# Tuning a minibinder against a jujube invertase inhibitor

The target was the invertase inhibitor of Ziziphus jujuba.

Target sequence: MKPVIISLFLSSLCFLSCSSQSVFANESNATGTNLIETACQHAGQRDLCVTTLEADPNTHDADMLGLALIALRLASSNASDISEHAKLLFKDTTLEPTIQDGYGECLDHYLDAAEQLDDSIAALLTKAYKDVEVWVKVAISDADQCESALKGKEPAMVEKNQIFRQLCNNVLAIVKVLAEK

Starting binder: QSEAERVRRAEERFQRLLPRVEKFPDPEALRFLFEYFVERVFRYLRRGRRDGAEAYARLLRVIEERLQ

Folding the sequences together gives this model.
């Protein structure tokens, strides 16, 4: 690892908050609401897709690619949060051993899901929409396997898995719109 | 699923991404990817995921060369 990369780490942290968002939000559309409804047209839970995107402040200036990027970042962040939750419960020795072990499997699955979704951001921005579809579906499978590992016994995790799958399905819906163009 | 399997799958994805990033013409997209994955490297290092950090450092070197 070269010192140049370490220097770029430090300087680039400032740039993430200042420059990258504005670049992808430059194209003005007639209304963000109409674009979000178009983005969500293939979502299985269309109202939830619309609500999720409308809650993010960056959607009002986003084009369709920007909406897909926001959806991917939301899903990736959610997977990371679930992995941290699973990590804590995996280490909680007051839980039954089989439940602890199930959270260990969920931790591994959600670490994989976050990586699939981060790599999907690179695929999205290089217009490799087929790769986005494939890798987001792997992330959905990770949530299914986490739920299986806990045998559906942890209602709070069943709910987290459902929310995560919905976020992933939003990405797939928007990417379908992008691929049709 | 094991760490080794996760690392193997990540390498397969990297090998698909690398030629696309090497050839992608839009410097604004490349700069966003650079900044995004710098943040990810820090996150992986905080979590003790040296393998993930090293994988993304390779991608960052490719992007950095393209932005030079």
């Amino acid at each position: 690892m070269k010192p140049v990369i370490i220097s770029l780490f430090l300087s680039s942290l400032c740039f993430l908050s200042c420059s990258s968002q504005s670049v992808f939000a430059n194209e003005s559309n007639a209304t963000g609401t109409n674009l979000i409804e178009t983005a969500c047209q293939h979502a299985g839970q269309r109202d939830l897709c619309v609500t999720t995107l409308e809650a993010d402040p960056n959607t009002h200036d986003a084009d369709m690619l920007g909406l897909a990027l926001i959806a991917l970042r939301l899903a990736s962040s959610n997977a990371s949060d679930i992995s941290e939750h699973a990590k804590l419960l995996f280490k909680d020795t007051t839980l039954e051993p089989t439940i602890q072990d199930g959270y260990g499997e969920c931790l591994d699955h959600y670490l994989d899901a976050a990586e699939q979704l981060d790599d999907s951001i690179a695929a999205l921005l290089t217009k490799a929409y087929k790769d986005v579809e494939v890798w987001v579906k792997v992330a959905i499978s990770d949530a299914d396997q986490c739920e299986s590992a806990l045998k559906g016994k942890e209602p709070a995790m069943v709910e987290k898995n459902q929310i995560f799958r919905q976020l992933c399905n939003n990405v797939l819906a928007i990417v379908k719109v992008l691929a049709e163009k | 699923q094991s760490e080794a399997e996760r690392v193997r799958r990540a390498e397969e994805r990297f090998q698909r991404l690398l030629p696309r990033v090497e050839k992608f013409p839009d410097p604004e997209a490349l700069r966003f990817l650079f900044e995004y994955f710098v943040e990810r490297v820090f996150r992986y290092l905080r979590r003790g995921r040296r393998d993930g950090a090293e994988a993304y450092a390779r991608l960052l070197r490719v992007i950095e060369e393209r932005l030079q």

Every structure here was predicted, and every verdict on binding was computed from those structures rather than measured.

## Along the binder's second helix

The first trial combined A29L, L33V and Y56R. On the binder's second helix, A29 grazed the target's L125, and L33 rested against I121, A122 and L125. On the third helix, Y56 hydrogen-bonded to the target's D119.

The modelled interface deteriorated sharply, so we kept the starting design. The binder shifted, L29 still only grazed L125, V33 lost I121, and R56 found no lasting partner. Reduced packing and the missing hydrogen bond may both have mattered, but we cannot separate the mutations.

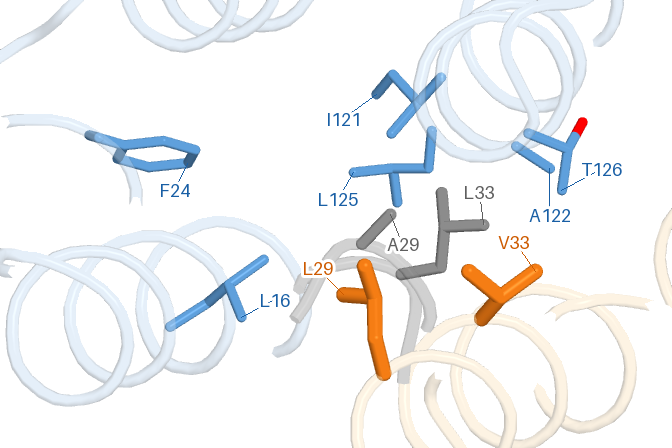
L33V and A29L near the target's I121, A122 and L125, with old side chains gray, new ones orange and target residues blue. Dashes in these pictures mark polar contacts in a single prediction; some don't hold up in repeat predictions, and the text doesn't count them.

Next came F42Y, at a second-helix position with no stable target contact. It was predicted to be harmless but no improvement, and was left behind. The tyrosine found no partner either, and although the binder's Y44 lost its hydrogen bond to the target's D118, that apparently cost little.

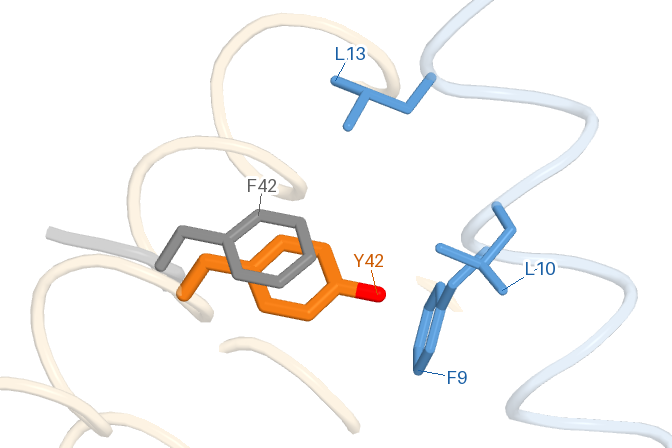
F42Y, with the target's F9, L10 and L13.

Now consider R40K. The binder's arginine lay against the target's D118 and formed a salt bridge with it.

This mutation was computed to be favorable, and it entered the best design so far. Lysine kept both the packing and the salt bridge. Either positive side chain complemented the aspartate, and the contacts do not tell us why lysine did better.

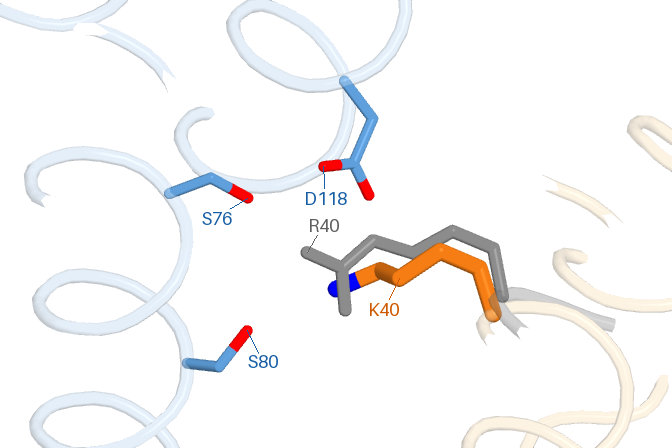
R40K, with the target's S76, S80 and D118.

## Around the target's A122 and L125

With K40 in place, we turn to L17V on the first helix. The leucine touched the target's D119, A122, A123 and W135.

The variant ranked worse, and leucine stayed. Valine held A122 and W135 but no longer reached D119 or A123, while the binder's R47 and Y56 lost packing too. The shorter side chain may have contributed, though the cost could also have come from those changes elsewhere.

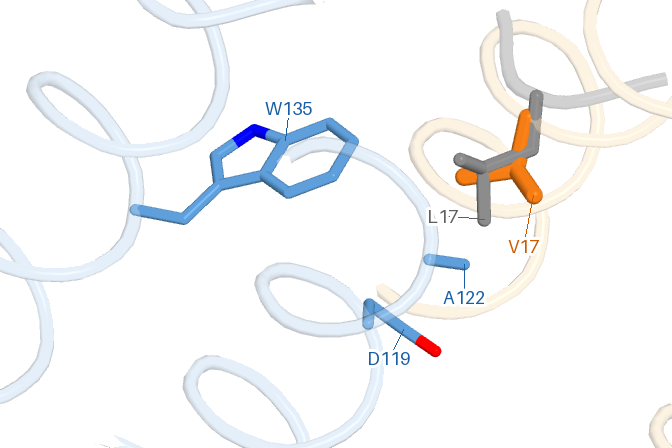
L17V near the target's D119, A122 and W135, with the old binder laid onto the new pose.

Back on the second helix, F32Y added a hydroxyl to a ring that sat against the target's L69 and L125.

The modelled interface improved, and Y32 joined K40 in the best design so far. The ring kept both leucines and gained a hydrogen bond to the target's R73. That probably explains the gain: tyrosine can cover a hydrophobic patch while reaching a polar neighbor at its edge.

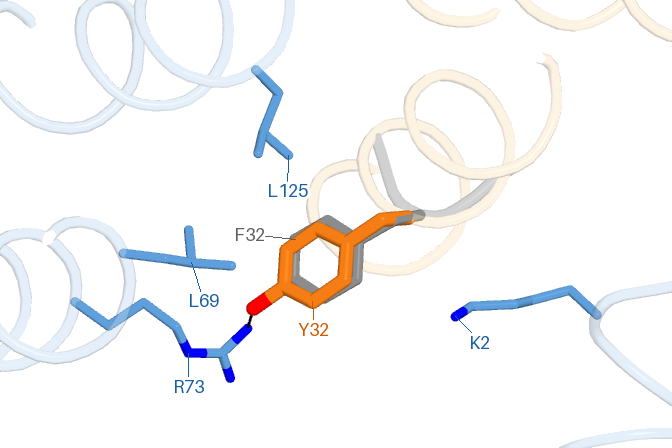
F32Y, with the target's L69, R73 and L125.

## The first helix and the acidic patch

The following trial brought together R13E, L17W and Y32H. The binder's R13 formed salt bridges with the target's E115 and D119, hydrogen-bonded to Q116 and leaned on W135. L17 sat by A122 and W135, and Y32 linked the leucine patch to R73.

Together they were computed to be strongly unfavorable and were discarded. No reliable pose emerged, so we have no new contacts to read. Glutamate facing acidic residues could be repelled, tryptophan could crowd its site, and histidine offers less hydrophobic surface, but none was isolated.

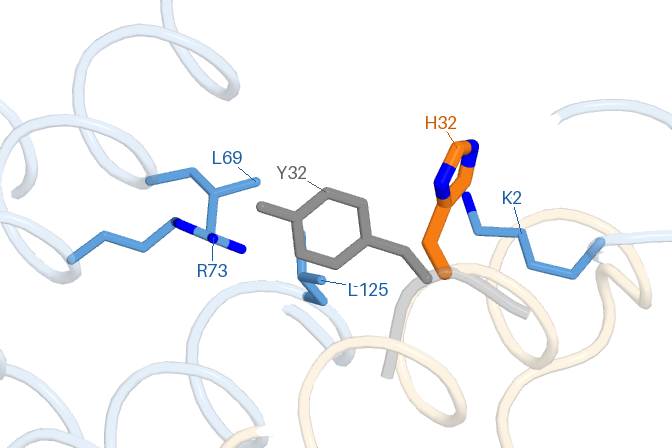
Y32H near the target's L69, R73 and L125, with the variant laid onto the earlier design's pose.

What about R13H alone? It replaced the same arginine that spanned the target's E115, Q116, D119 and W135.

This was predicted to be very harmful, and R13 was retained. Histidine touched E115 and hydrogen-bonded to D119, but made no salt bridge. The binder shifted, its R16 took up Q116 and D119, and its R6 lost packing on L111, D112 and E115. A shorter, mostly neutral side chain seemed unable to hold the helix in position.

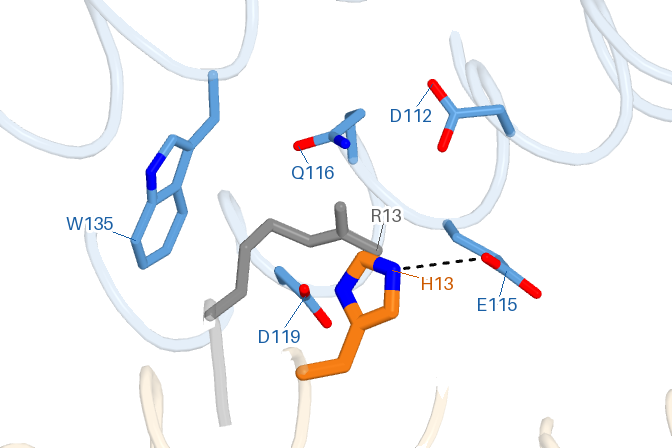
R13H, with the target's E115, Q116, D119 and W135.

Then came R13K with R47E and Y56D. The binder's R13 bridged the acidic patch, R47 rested on the target's E84, and Y56 bonded to D119.

The combination ranked far worse and was dropped. K13 kept Q116 and the D119 salt bridge but lost E115 and W135. Meanwhile, E47 sat close to E84, and D56 close to D119. Repulsion between like charges is a plausible contributor, so we cannot blame lysine alone.

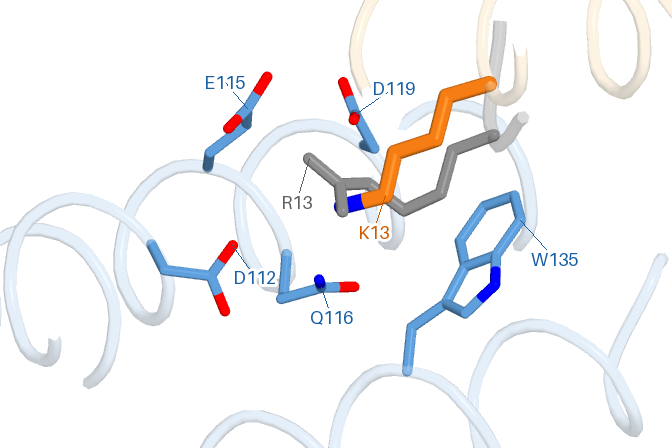
R13K, with the target's E115, Q116, D119 and W135.

One helical turn along, R16I replaced an arginine that formed a salt bridge with the target's D131 and lay against W135.

The ranking hardly moved, and arginine remained. Isoleucine kept W135 without the D131 bridge, and the binder's R13 also lost its bridge to E115. Neither charge pair appeared essential here.

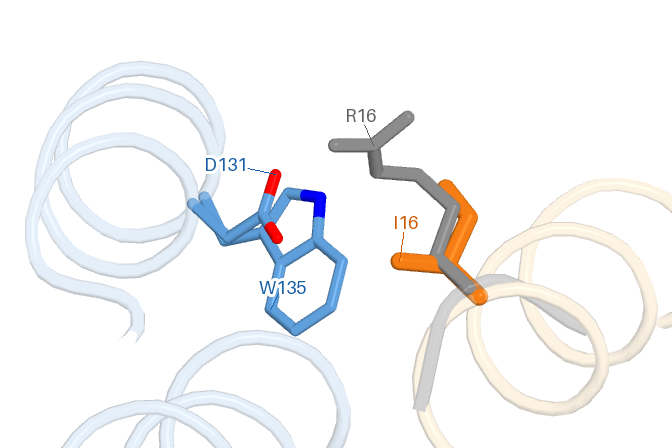
R16I, with the target's D131 and W135.

The next trial combined R13K, F24V and R31E. Besides the arginine at the acidic patch, this replaced a loop phenylalanine lying across the target's L125, T126 and K127, and a second-helix arginine that brushed K2.

The modelled interface deteriorated badly, and none of these mutations was kept. In a shifted pose, K13 only packed against E115, V24 just grazed T126, and E31 had no stable partner. Weakening the acidic patch and the loop contact together may have let the binder slide.

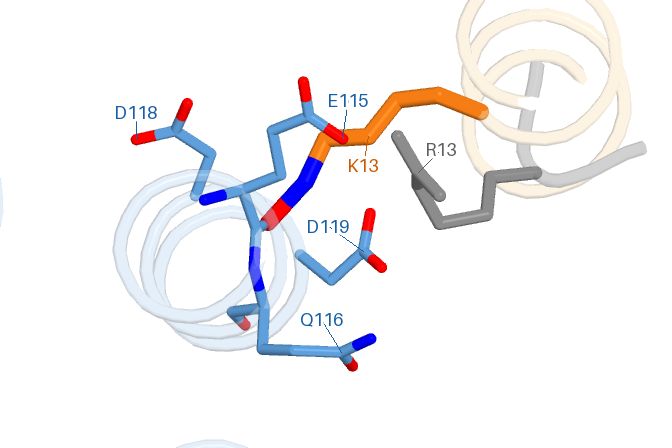
R13K near the target's E115, Q116, D118 and D119, with the old binder laid onto the new pose.

Another combination was R13T, Y32W and L33Y. Here R13 again faced the target's E115 and D119, Y32 touched L69, L125 and R73, and L33 covered I121, A122 and L125.

It was computed to be highly unfavorable and was set aside. The binder moved, and T13 made no lasting contact. W32 touched L69 and I121 without the R73 hydrogen bond, while Y33 kept the leucine's partners. Losing arginine is a likely contributor, given R13H, though the larger rings may share the blame.

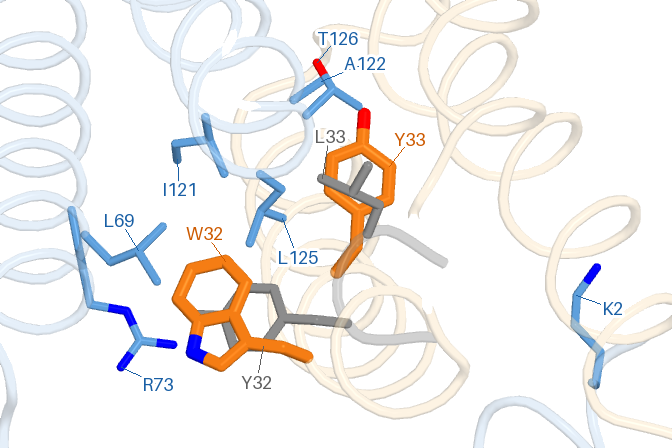
Y32W and L33Y, with the target's L69, R73, I121, A122 and L125.

## The rim and the hydrophobic contacts

Near the rim, E35L replaced a second-helix glutamate that only brushed the target's K2.

It ranked about level with the best design so far and was not adopted. The leucine met the target's F15, and the binder's Y32 gained the target's L16. Extra hydrophobic contact with this N-terminal stretch brought no evident predicted benefit.

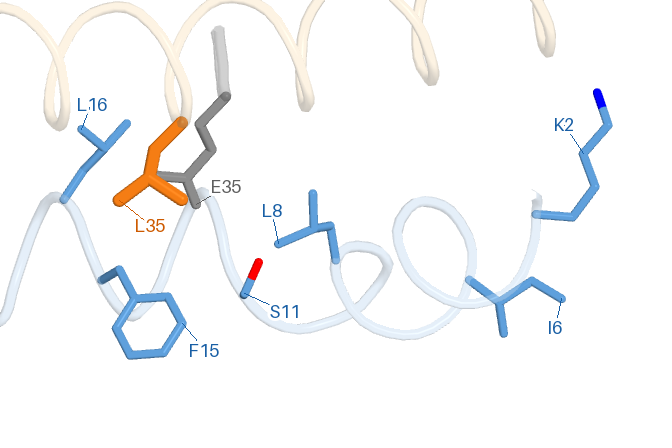
E35L, with the target's K2, F15 and L16.

L17V then returned, this time in the design carrying Y32. As before, leucine touched the target's D119, A122, A123 and W135.

Here it was predicted to be harmless, though without a gain, so L17 stayed. Valine again kept only A122 and W135. The same local loss thus accompanied different outcomes, suggesting that leucine's extra reach mattered modestly and depended on the surrounding design.

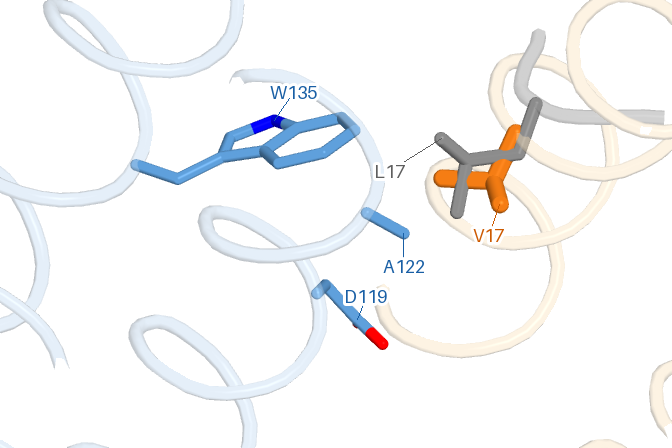
L17V beside the target's D119, A122 and W135, with the old binder laid onto the new pose.

We move to Q1M, V21I and E35D, made together. At the binder's N-terminus, Q1 hydrogen-bonded to the target's Q145. The first helix's V21 grazed T126, and E35 grazed K2.

This set was predicted to be helpful, and all three entered the best design so far. M1 lay against the target's H109 and D112, with a backbone hydrogen bond to E105, and the binder's R9 gained a salt bridge to D142. I21 still only grazed T126, and D35 had no stable partner. A better-seated N-terminus is a reasonable guess, but no trial isolated methionine.

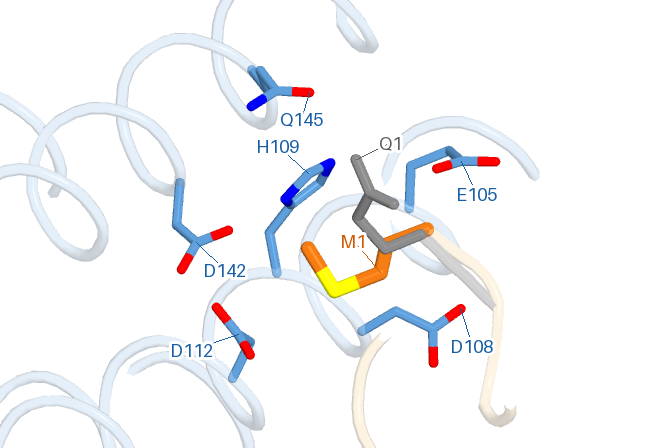
Q1M, with the target's E105, H109, D112 and Q145.

R31E was then tried alone, at a binder position that by now made no lasting target contact.

The modelled interface was essentially unchanged, and R31 was kept. Glutamate found no partner either. This suggests that the earlier loss with R13K, F24V and R31E owed more to the other two mutations.

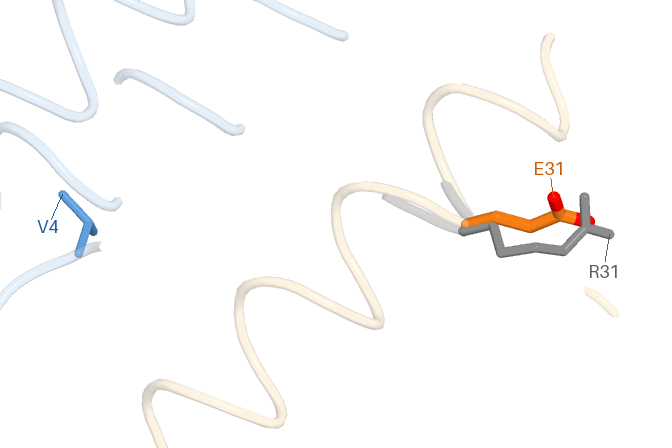
R31E, with the target's V4.

## What this target wants

The best design overall carried Q1M, V21I, F32Y, E35D and R40K. It ranked far better than the start, with a confidently predicted interface.

Final binder: MSEAERVRRAEERFQRLLPRIEKFPDPEALRYLFDYFVEKVFRYLRRGRRDGAEAYARLLRVIEERLQ

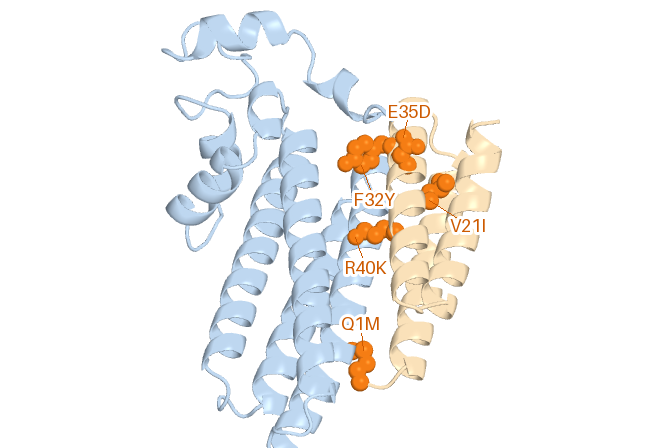
The final complex, with the target pale blue, the binder pale orange and side chains that differ from the start as orange spheres.

The predictions favored positive side chains along the target's acidic face. Arginine at binder position 13, facing E115 and D119, had the strongest case: every variant lacking it ranked far worse, although only histidine was tested alone. Lysine suited position 40, opposite D118. The binder's R6, R9, R47 and R49 supplied further salt bridges, while the charge at 16 seemed optional.

Around the target's A122 and L125, the models favored hydrophobic cover from the binder's L17, F24, L33 and F37, though of these only position 17 was tested alone. Tyrosine at 32 combined that packing with a hydrogen bond to R73, and the binder's Y36 and Y56 bonded to D118 and D119. Methionine at position 1 may have helped at the far end.

The predictions argued against replacing R13 and, less directly, against placing acids opposite the target's E84 or D119, or shrinking F24 and L33. The single changes tried at binder positions 31, 35 and 42 offered little.